# Mutating a minibinder against the thiosulfate sulfurtransferase PspE

The target is the thiosulfate sulfurtransferase PspE from Listeriaceae.

Target sequence: MYTSISTKELDEKRKSYDIIDVRDRDAFLERHIEGAENIPIEELEEHLDHLSKEKNYAVICYSGKRSMLASEFLDSQGFQVTNVRGGMNEW

Starting binder sequence: QRRRERREREREERLEDEMLEAFMRLFQEYRREERRRERRGGRASEASRDLRALFRMMLRAFFP

Structure prediction before any mutation:
Amino acid sequence: MYTSISTKELDEKRKSYDIIDVRDRDAFLERHIEGAENIPIEELEEHLDHLSKEKNYAVICYSGKRSMLASEFLDSQGFQVTNVRGGMNEW
Amino acid sequence: QRRRERREREREERLEDEMLEAFMRLFQEYRREERRRERRGGRASEASRDLRALFRMMLRAFFP
């Protein structure tokens, strides 16, 4: 089971997370959270071997829905994840 | 171009919401079924590979 936080909570606790932005590269390049890593959701499975199970990830997208699916997937693979509700729309 | 890109994103978000709800339900159901199968032990790595493949296939079907 994974947890969810708001964008305000993410901003307050930013140093506690490694941020993964699962939006398309074009969206990421247009505007993103400083320091976030872009892994479009359709590429997430093939990048798993480069992720660490020791880190706490925050997963963000546009509205929080795509990142919920990504969070569910990463959780199913044993990673420590938190979904960011509201996504970049609320950032 | 920015106006067109914004309209494209808005259209994608509406379609995406419906698809993501269906995906979440299907993925969670598979996870529940995999957990039931894992009661016997020794199948955790197979379940993990099956879920990775399912996730990849679902996304390719909707996000080519």

All structures here are computed models of binder and target, and the binding outcomes drawn from them are predictions rather than measurements.

## Variant 1: L20I + M24I + F62L

In the binder's first helix, Leu20 rests against target Lys65 and Arg66, and Met24 against target Met68, Leu69 and Glu72. Phe62, in the binder's second helix, has no steady contact. Together, the mutations are predicted to strengthen binding, and this variant becomes the incumbent, the best design so far.

Ile20 keeps the same partners, Ile24 gives up Glu72, and Leu62 grazes Leu69. Binder Arg52 loses its hydrogen bond to the backbone of target Glu45. These contacts do not explain the gain, and no single mutation can take the credit.

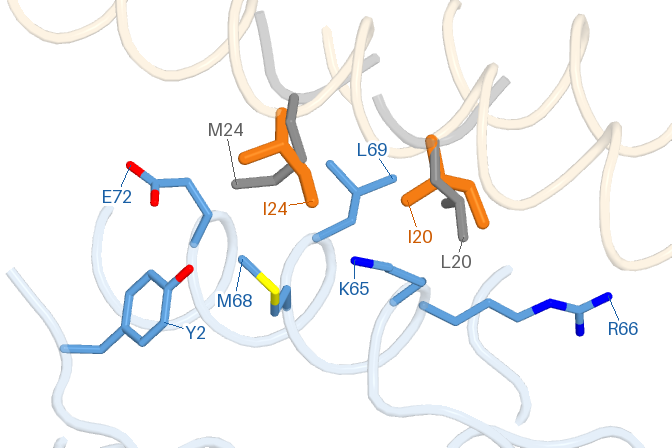
M24I and L20I are shown with target Lys65, Arg66, Met68, Leu69 and Glu72, with old side chains gray, new ones orange and target residues blue. Dashes in these pictures mark polar contacts in a single prediction; a bond that most other predictions lack is treated as absent in the text.

## Variant 2: S48H

Ser48, in the binder's second helix, forms a hydrogen bond with target Gln77. Histidine leaves predicted binding about the same, so serine stays.

His48 makes a backbone hydrogen bond to Gln77 and also bonds to the backbone of target Ser76. One polar arrangement seems to be worth as much as the other.

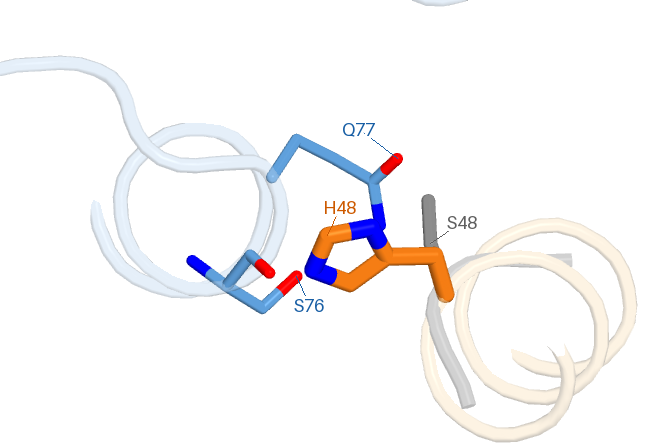
S48H is shown beside target Ser76 and Gln77.

## Variant 3: E21D + S48F + F55A

Binder Glu21, in the first helix, forms a salt bridge with target Lys65. In the second helix, Ser48 bonds to target Gln77, and Phe55 lies against target Ile41, Leu44, Leu69 and Phe73. The combination is predicted to weaken binding greatly and is discarded.

Asp21 retains the salt bridge and Phe48 leans on target Ser76 and Gln77, but Ala55 reaches only Phe73. Binder Ile20, Arg52 and Leu59 also lose some packing, although Arg52 gains polar contacts. Removing a large ring from a hydrophobic patch is the likeliest cause, though F55A is not tested alone.

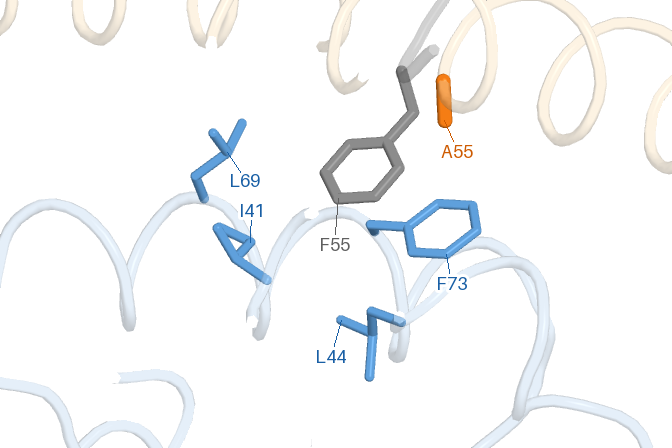
F55A is shown with target Ile41, Leu44, Leu69 and Phe73.

## Variant 4: F27K + R31L + R56E

In the binder's first helix, Phe27 contacts target Glu72, Phe73 and Ser76, while Arg31 forms salt bridges with target Glu72 and Asp75. Arg56, in the second helix, pairs with target Glu45. These mutations are predicted to diminish binding sharply, and the incumbent stands.

The variant cannot be placed reliably on the target, so its contacts are unknown. Plausibly it suffers from losing an aromatic ring, removing the partners of acidic target residues, and setting a negative charge near Glu45.

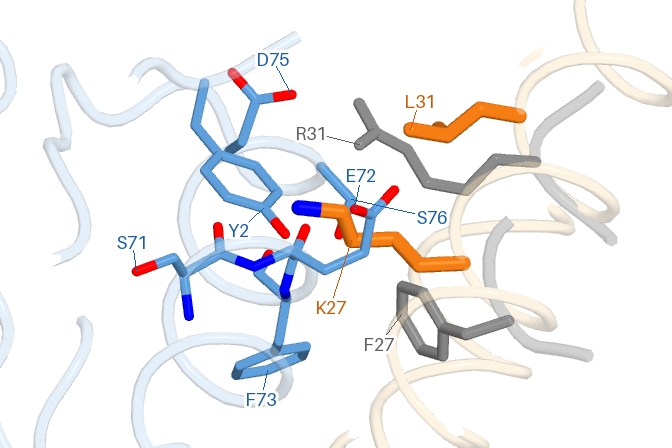
F27K and R31L are laid onto the earlier design's pose, near target Glu72, Phe73, Asp75 and Ser76.

## Variant 5: I24P + L62I + F63L

Binder Ile24 sits against target Met68 and Leu69, and Leu62 grazes Leu69. Phe63, in the binder's terminal loop, contacts target Ile41 and Arg66. The set is predicted to weaken binding severely and is dropped.

All three new residues only brush the target. Binder Met58 gains contact with Leu69, but Gln28, Phe55 and Leu59 each lose some packing. Proline lacks the backbone NH that a helix needs and may distort the first helix, though the lost ring at position 63 could also matter.

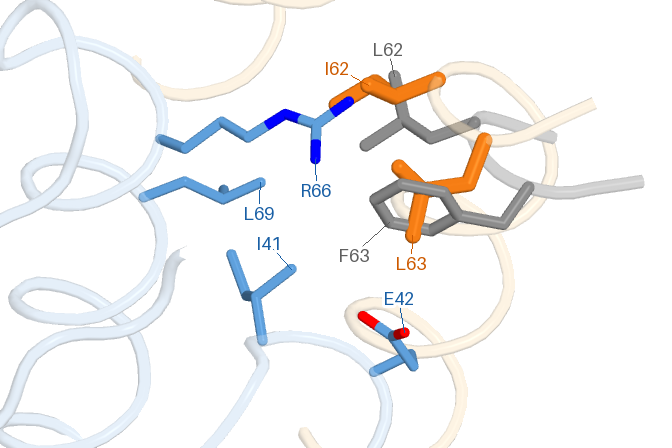
F63L and L62I are shown with target Ile41, Glu42, Arg66 and Leu69.

## Variant 6: L51S

Leu51, in the binder's second helix, makes only glancing contact with target Phe73, Ser76 and Gln77. Serine here is predicted to diminish binding, so leucine is retained.

Ser51 skims the same residues, so the contacts offer no explanation. Leucine favors helices more than serine does and may help support the binding face.

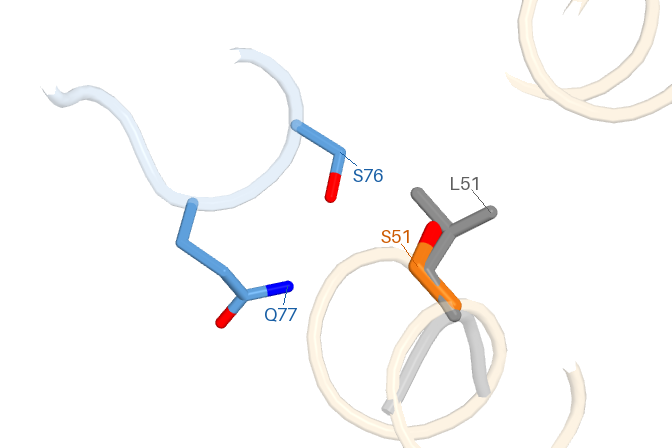
L51S is shown near target Ser76 and Gln77.

## Variant 7: R31S + F55Y + L62A

Binder Arg31 pairs with target Glu72 and Asp75, Phe55 covers the hydrophobic patch, and Leu62 lightly touches target Leu69. Changing all three is predicted to weaken binding substantially, and none of the mutations is kept.

Ser31 loses the salt bridges and Ala62 has no steady contact. Tyr55 hydrogen bonds to the backbone of target Ile41 and rests on Glu45, Leu69 and Phe73, no longer packing against Ile41 or Leu44. Lost charge pairing and a hydroxyl in a nonpolar site may both contribute.

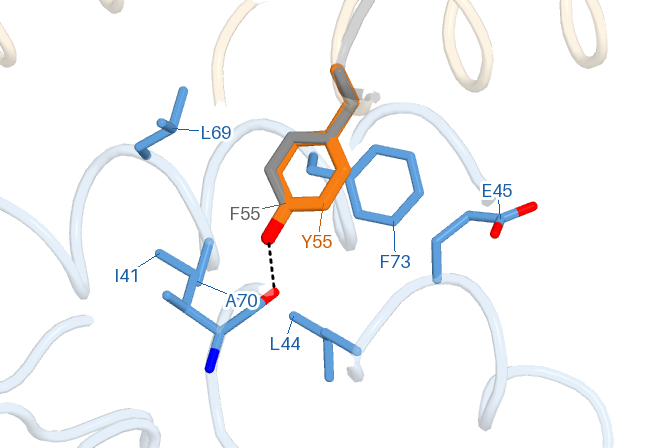
F55Y is shown among target Ile41, Leu44, Glu45, Leu69 and Phe73.

## Variant 8: F23M

Phe23, in the binder's first helix, has no consistent contact with the target. Methionine is predicted to boost binding, and F23M joins the incumbent.

Met23 settles against target Leu69. Its flexible, nonpolar side chain probably reaches a surface that the rigid ring could not, extending the coverage provided by binder Ile24 and Phe55.

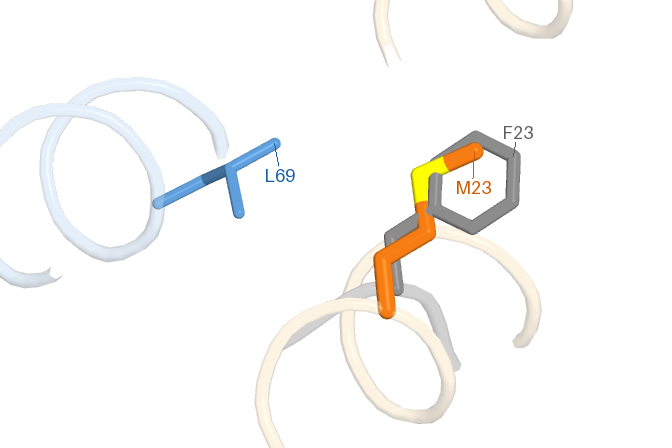
F23M is shown with target Leu69.

## Variant 9: Q28R

Binder Gln28, in the first helix, lies against target Glu72 and hydrogen bonds to it. With arginine, predicted binding is essentially unchanged, and the incumbent remains.

Arg28 forms a salt bridge with Glu72 and a hydrogen bond with target Tyr2, while binder Ser48 loses its backbone bond to target Gln77. The new interactions may only repay the cost of ordering and desolvating a long, charged side chain.

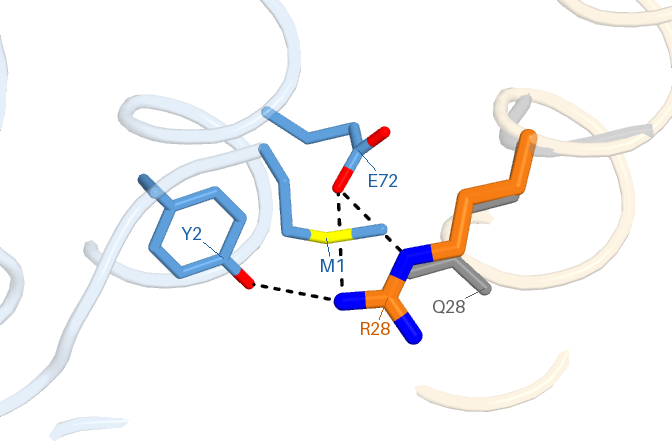
Q28R is shown with target Met1, Tyr2 and Glu72.

## Variant 10: E21L

This mutation replaces the binder glutamate that pairs with target Lys65. It makes little difference to predicted binding and is not adopted.

Leu21 just brushes target Met68. The salt bridge is gone, as is the backbone bond from binder Ser48 to target Gln77. That bridge appears to contribute little, as is common where water competes for the charges.

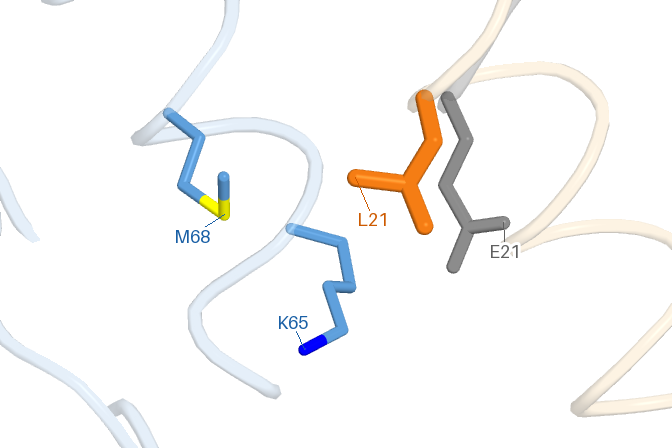
E21L is shown with target Lys65 and Met68.

## Variant 11: E34L

Glu34 lies in the binder's first helix and has no steady partner on the target. The mutation is predicted to strengthen binding and is carried forward.

Leu34 makes no steady contact either, so the contacts leave the gain unexplained. A more stable helix, or less negative charge facing an acidic target surface, could be responsible.

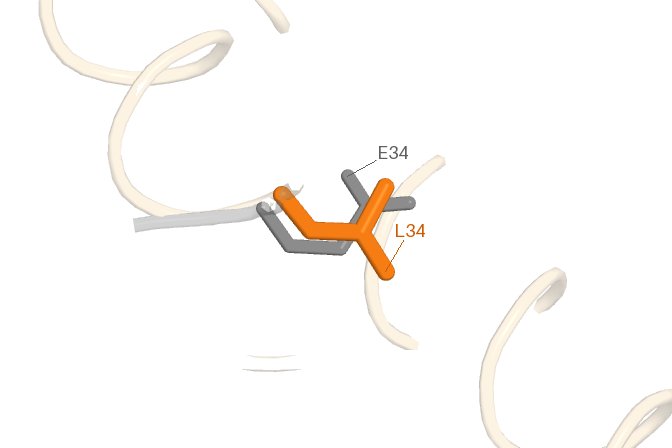
E34L is shown with no target residue close enough to be drawn.

## Variant 12: Q28R

Q28R is now made in the incumbent carrying Leu34, where binder Gln28 still touches and bonds to target Glu72. Predicted binding again holds level, and glutamine stays.

Arg28 engages target Tyr2 and Glu72 as before, this time without costing binder Ser48 its backbone bond. That loss is therefore unlikely to have hidden a benefit earlier.

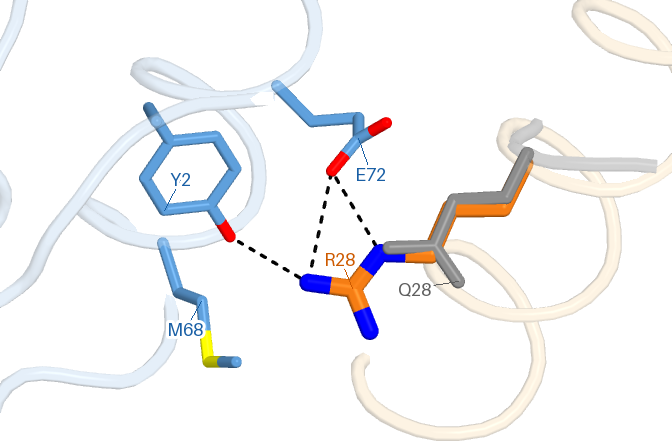
Q28R is shown with target Tyr2, Met68 and Glu72.

## Variant 13: R31K

Binder Arg31 forms salt bridges with target Glu72 and Asp75 and lies against Asp75 and Ser76. Lysine is predicted to weaken binding and is rejected.

Lys31 keeps the salt bridges and adds a hydrogen bond to the backbone of Glu72, which binder Ile24 now also touches. However, the packing against Asp75 is lost. Charge alone seems insufficient: arginine's broad, flat guanidinium group probably spans these carboxylates better than lysine's compact amine.

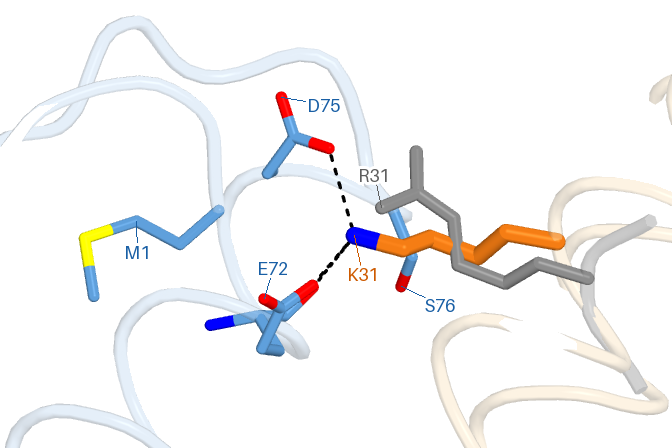
R31K is shown with target Glu72, Asp75 and Ser76.

## Variant 14: F27L

The ring of binder Phe27 rests on target Glu72, Phe73 and Ser76. Leucine is predicted neither to boost nor to diminish binding appreciably, so phenylalanine is kept.

Leu27 holds on to Glu72 and Phe73 but not Ser76. This suggests that nonpolar bulk is enough here, with no need for an aromatic ring.

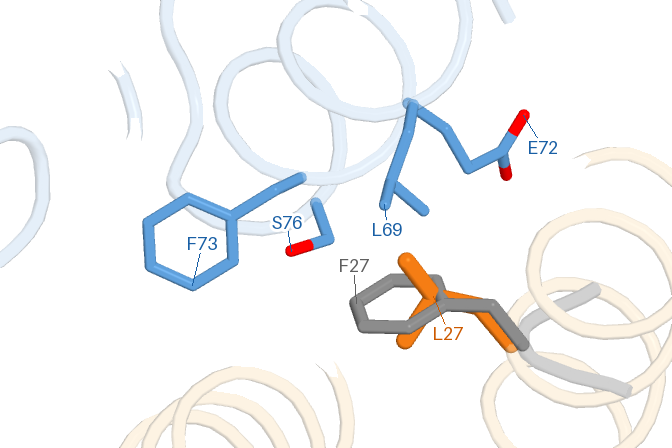
F27L is shown with target Leu69, Glu72, Phe73 and Ser76.

## Variant 15: F27L + Q28R + L59V

Binder Phe27 and Gln28 meet the target around Glu72, while Leu59, in the second helix, contacts target Ile41 and Glu42. Predicted binding is comparable to that of the incumbent, which stays in place.

Leu27 and Arg28 repeat the contacts they made separately, and Val59 keeps leucine's partners. Binder Arg52 gains packing against target Leu48 but loses a hydrogen bond to target Gln77. The smaller nonpolar side chains apparently preserve the packing that matters.

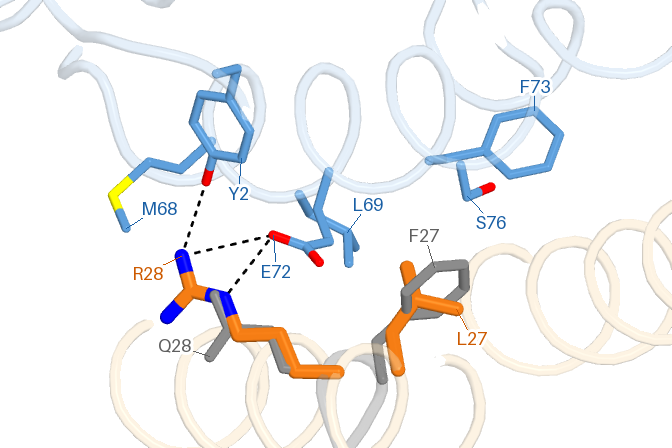
F27L and Q28R are shown with target Tyr2, Glu72, Phe73 and Ser76.

## Variant 16: S48H

In the current incumbent, binder Ser48 bonds to target Gln77 through both backbone and side chain. Histidine once more leaves predicted binding much as it was and is not retained.

His48 keeps the backbone bond and lies against Gln77. This packing may compensate for the lost side-chain bond.

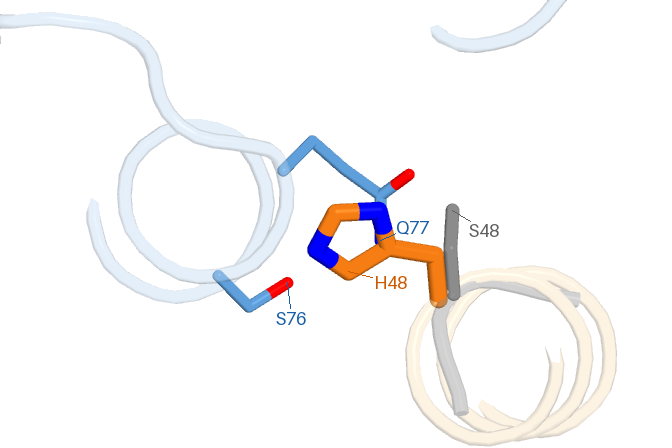
S48H is shown next to target Ser76 and Gln77.

## The resulting design

The best design carries L20I + F23M + M24I + E34L + F62L and is predicted to bind far more strongly than the starting binder, with a confidently modeled interface.

Final binder sequence: QRRRERREREREERLEDEMIEAMIRLFQEYRRELRRRERRGGRASEASRDLRALFRMMLRALFP

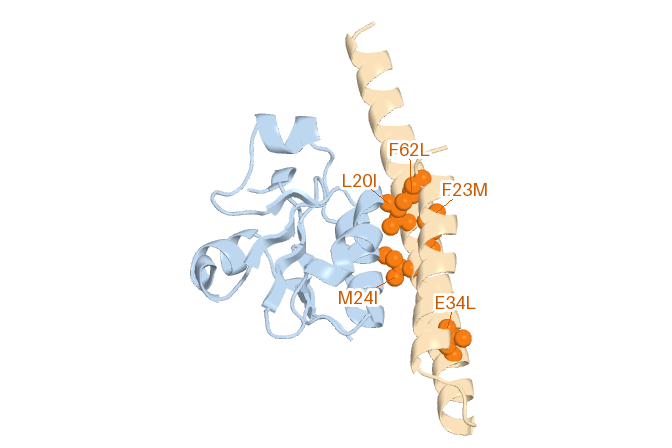
The whole final complex is shown with the target pale blue, the binder pale orange and the side chains that differ from the start as orange spheres.

## What PspE wants from a binder

The predictions favor nonpolar coverage of target Ile41, Leu44, Met68, Leu69 and Phe73. Binder Phe55 spans much of this surface, joined by Met23, Ile24 and Phe63, with Ile20 alongside against target Lys65 and Arg66. Position 27 accepts phenylalanine or leucine, and position 59 appears to accept leucine or valine. Leucine is also favored at positions 34 and 51, despite little or no direct contact.

Among the polar positions, the clearest preference is for arginine at 31, facing target Glu72 and Asp75. Binder Arg56 complements target Glu45, though its contribution is not isolated. Positions 21, 28 and 48 are more permissive, and extra polar contacts there bring no predicted gain.

The predictions argue against lysine at 31 and serine at 51. On the less direct evidence of combined mutations, they also disfavor alanine or tyrosine at 55, proline at 24, lysine at 27, an uncharged residue at 31 and an acidic one at 56.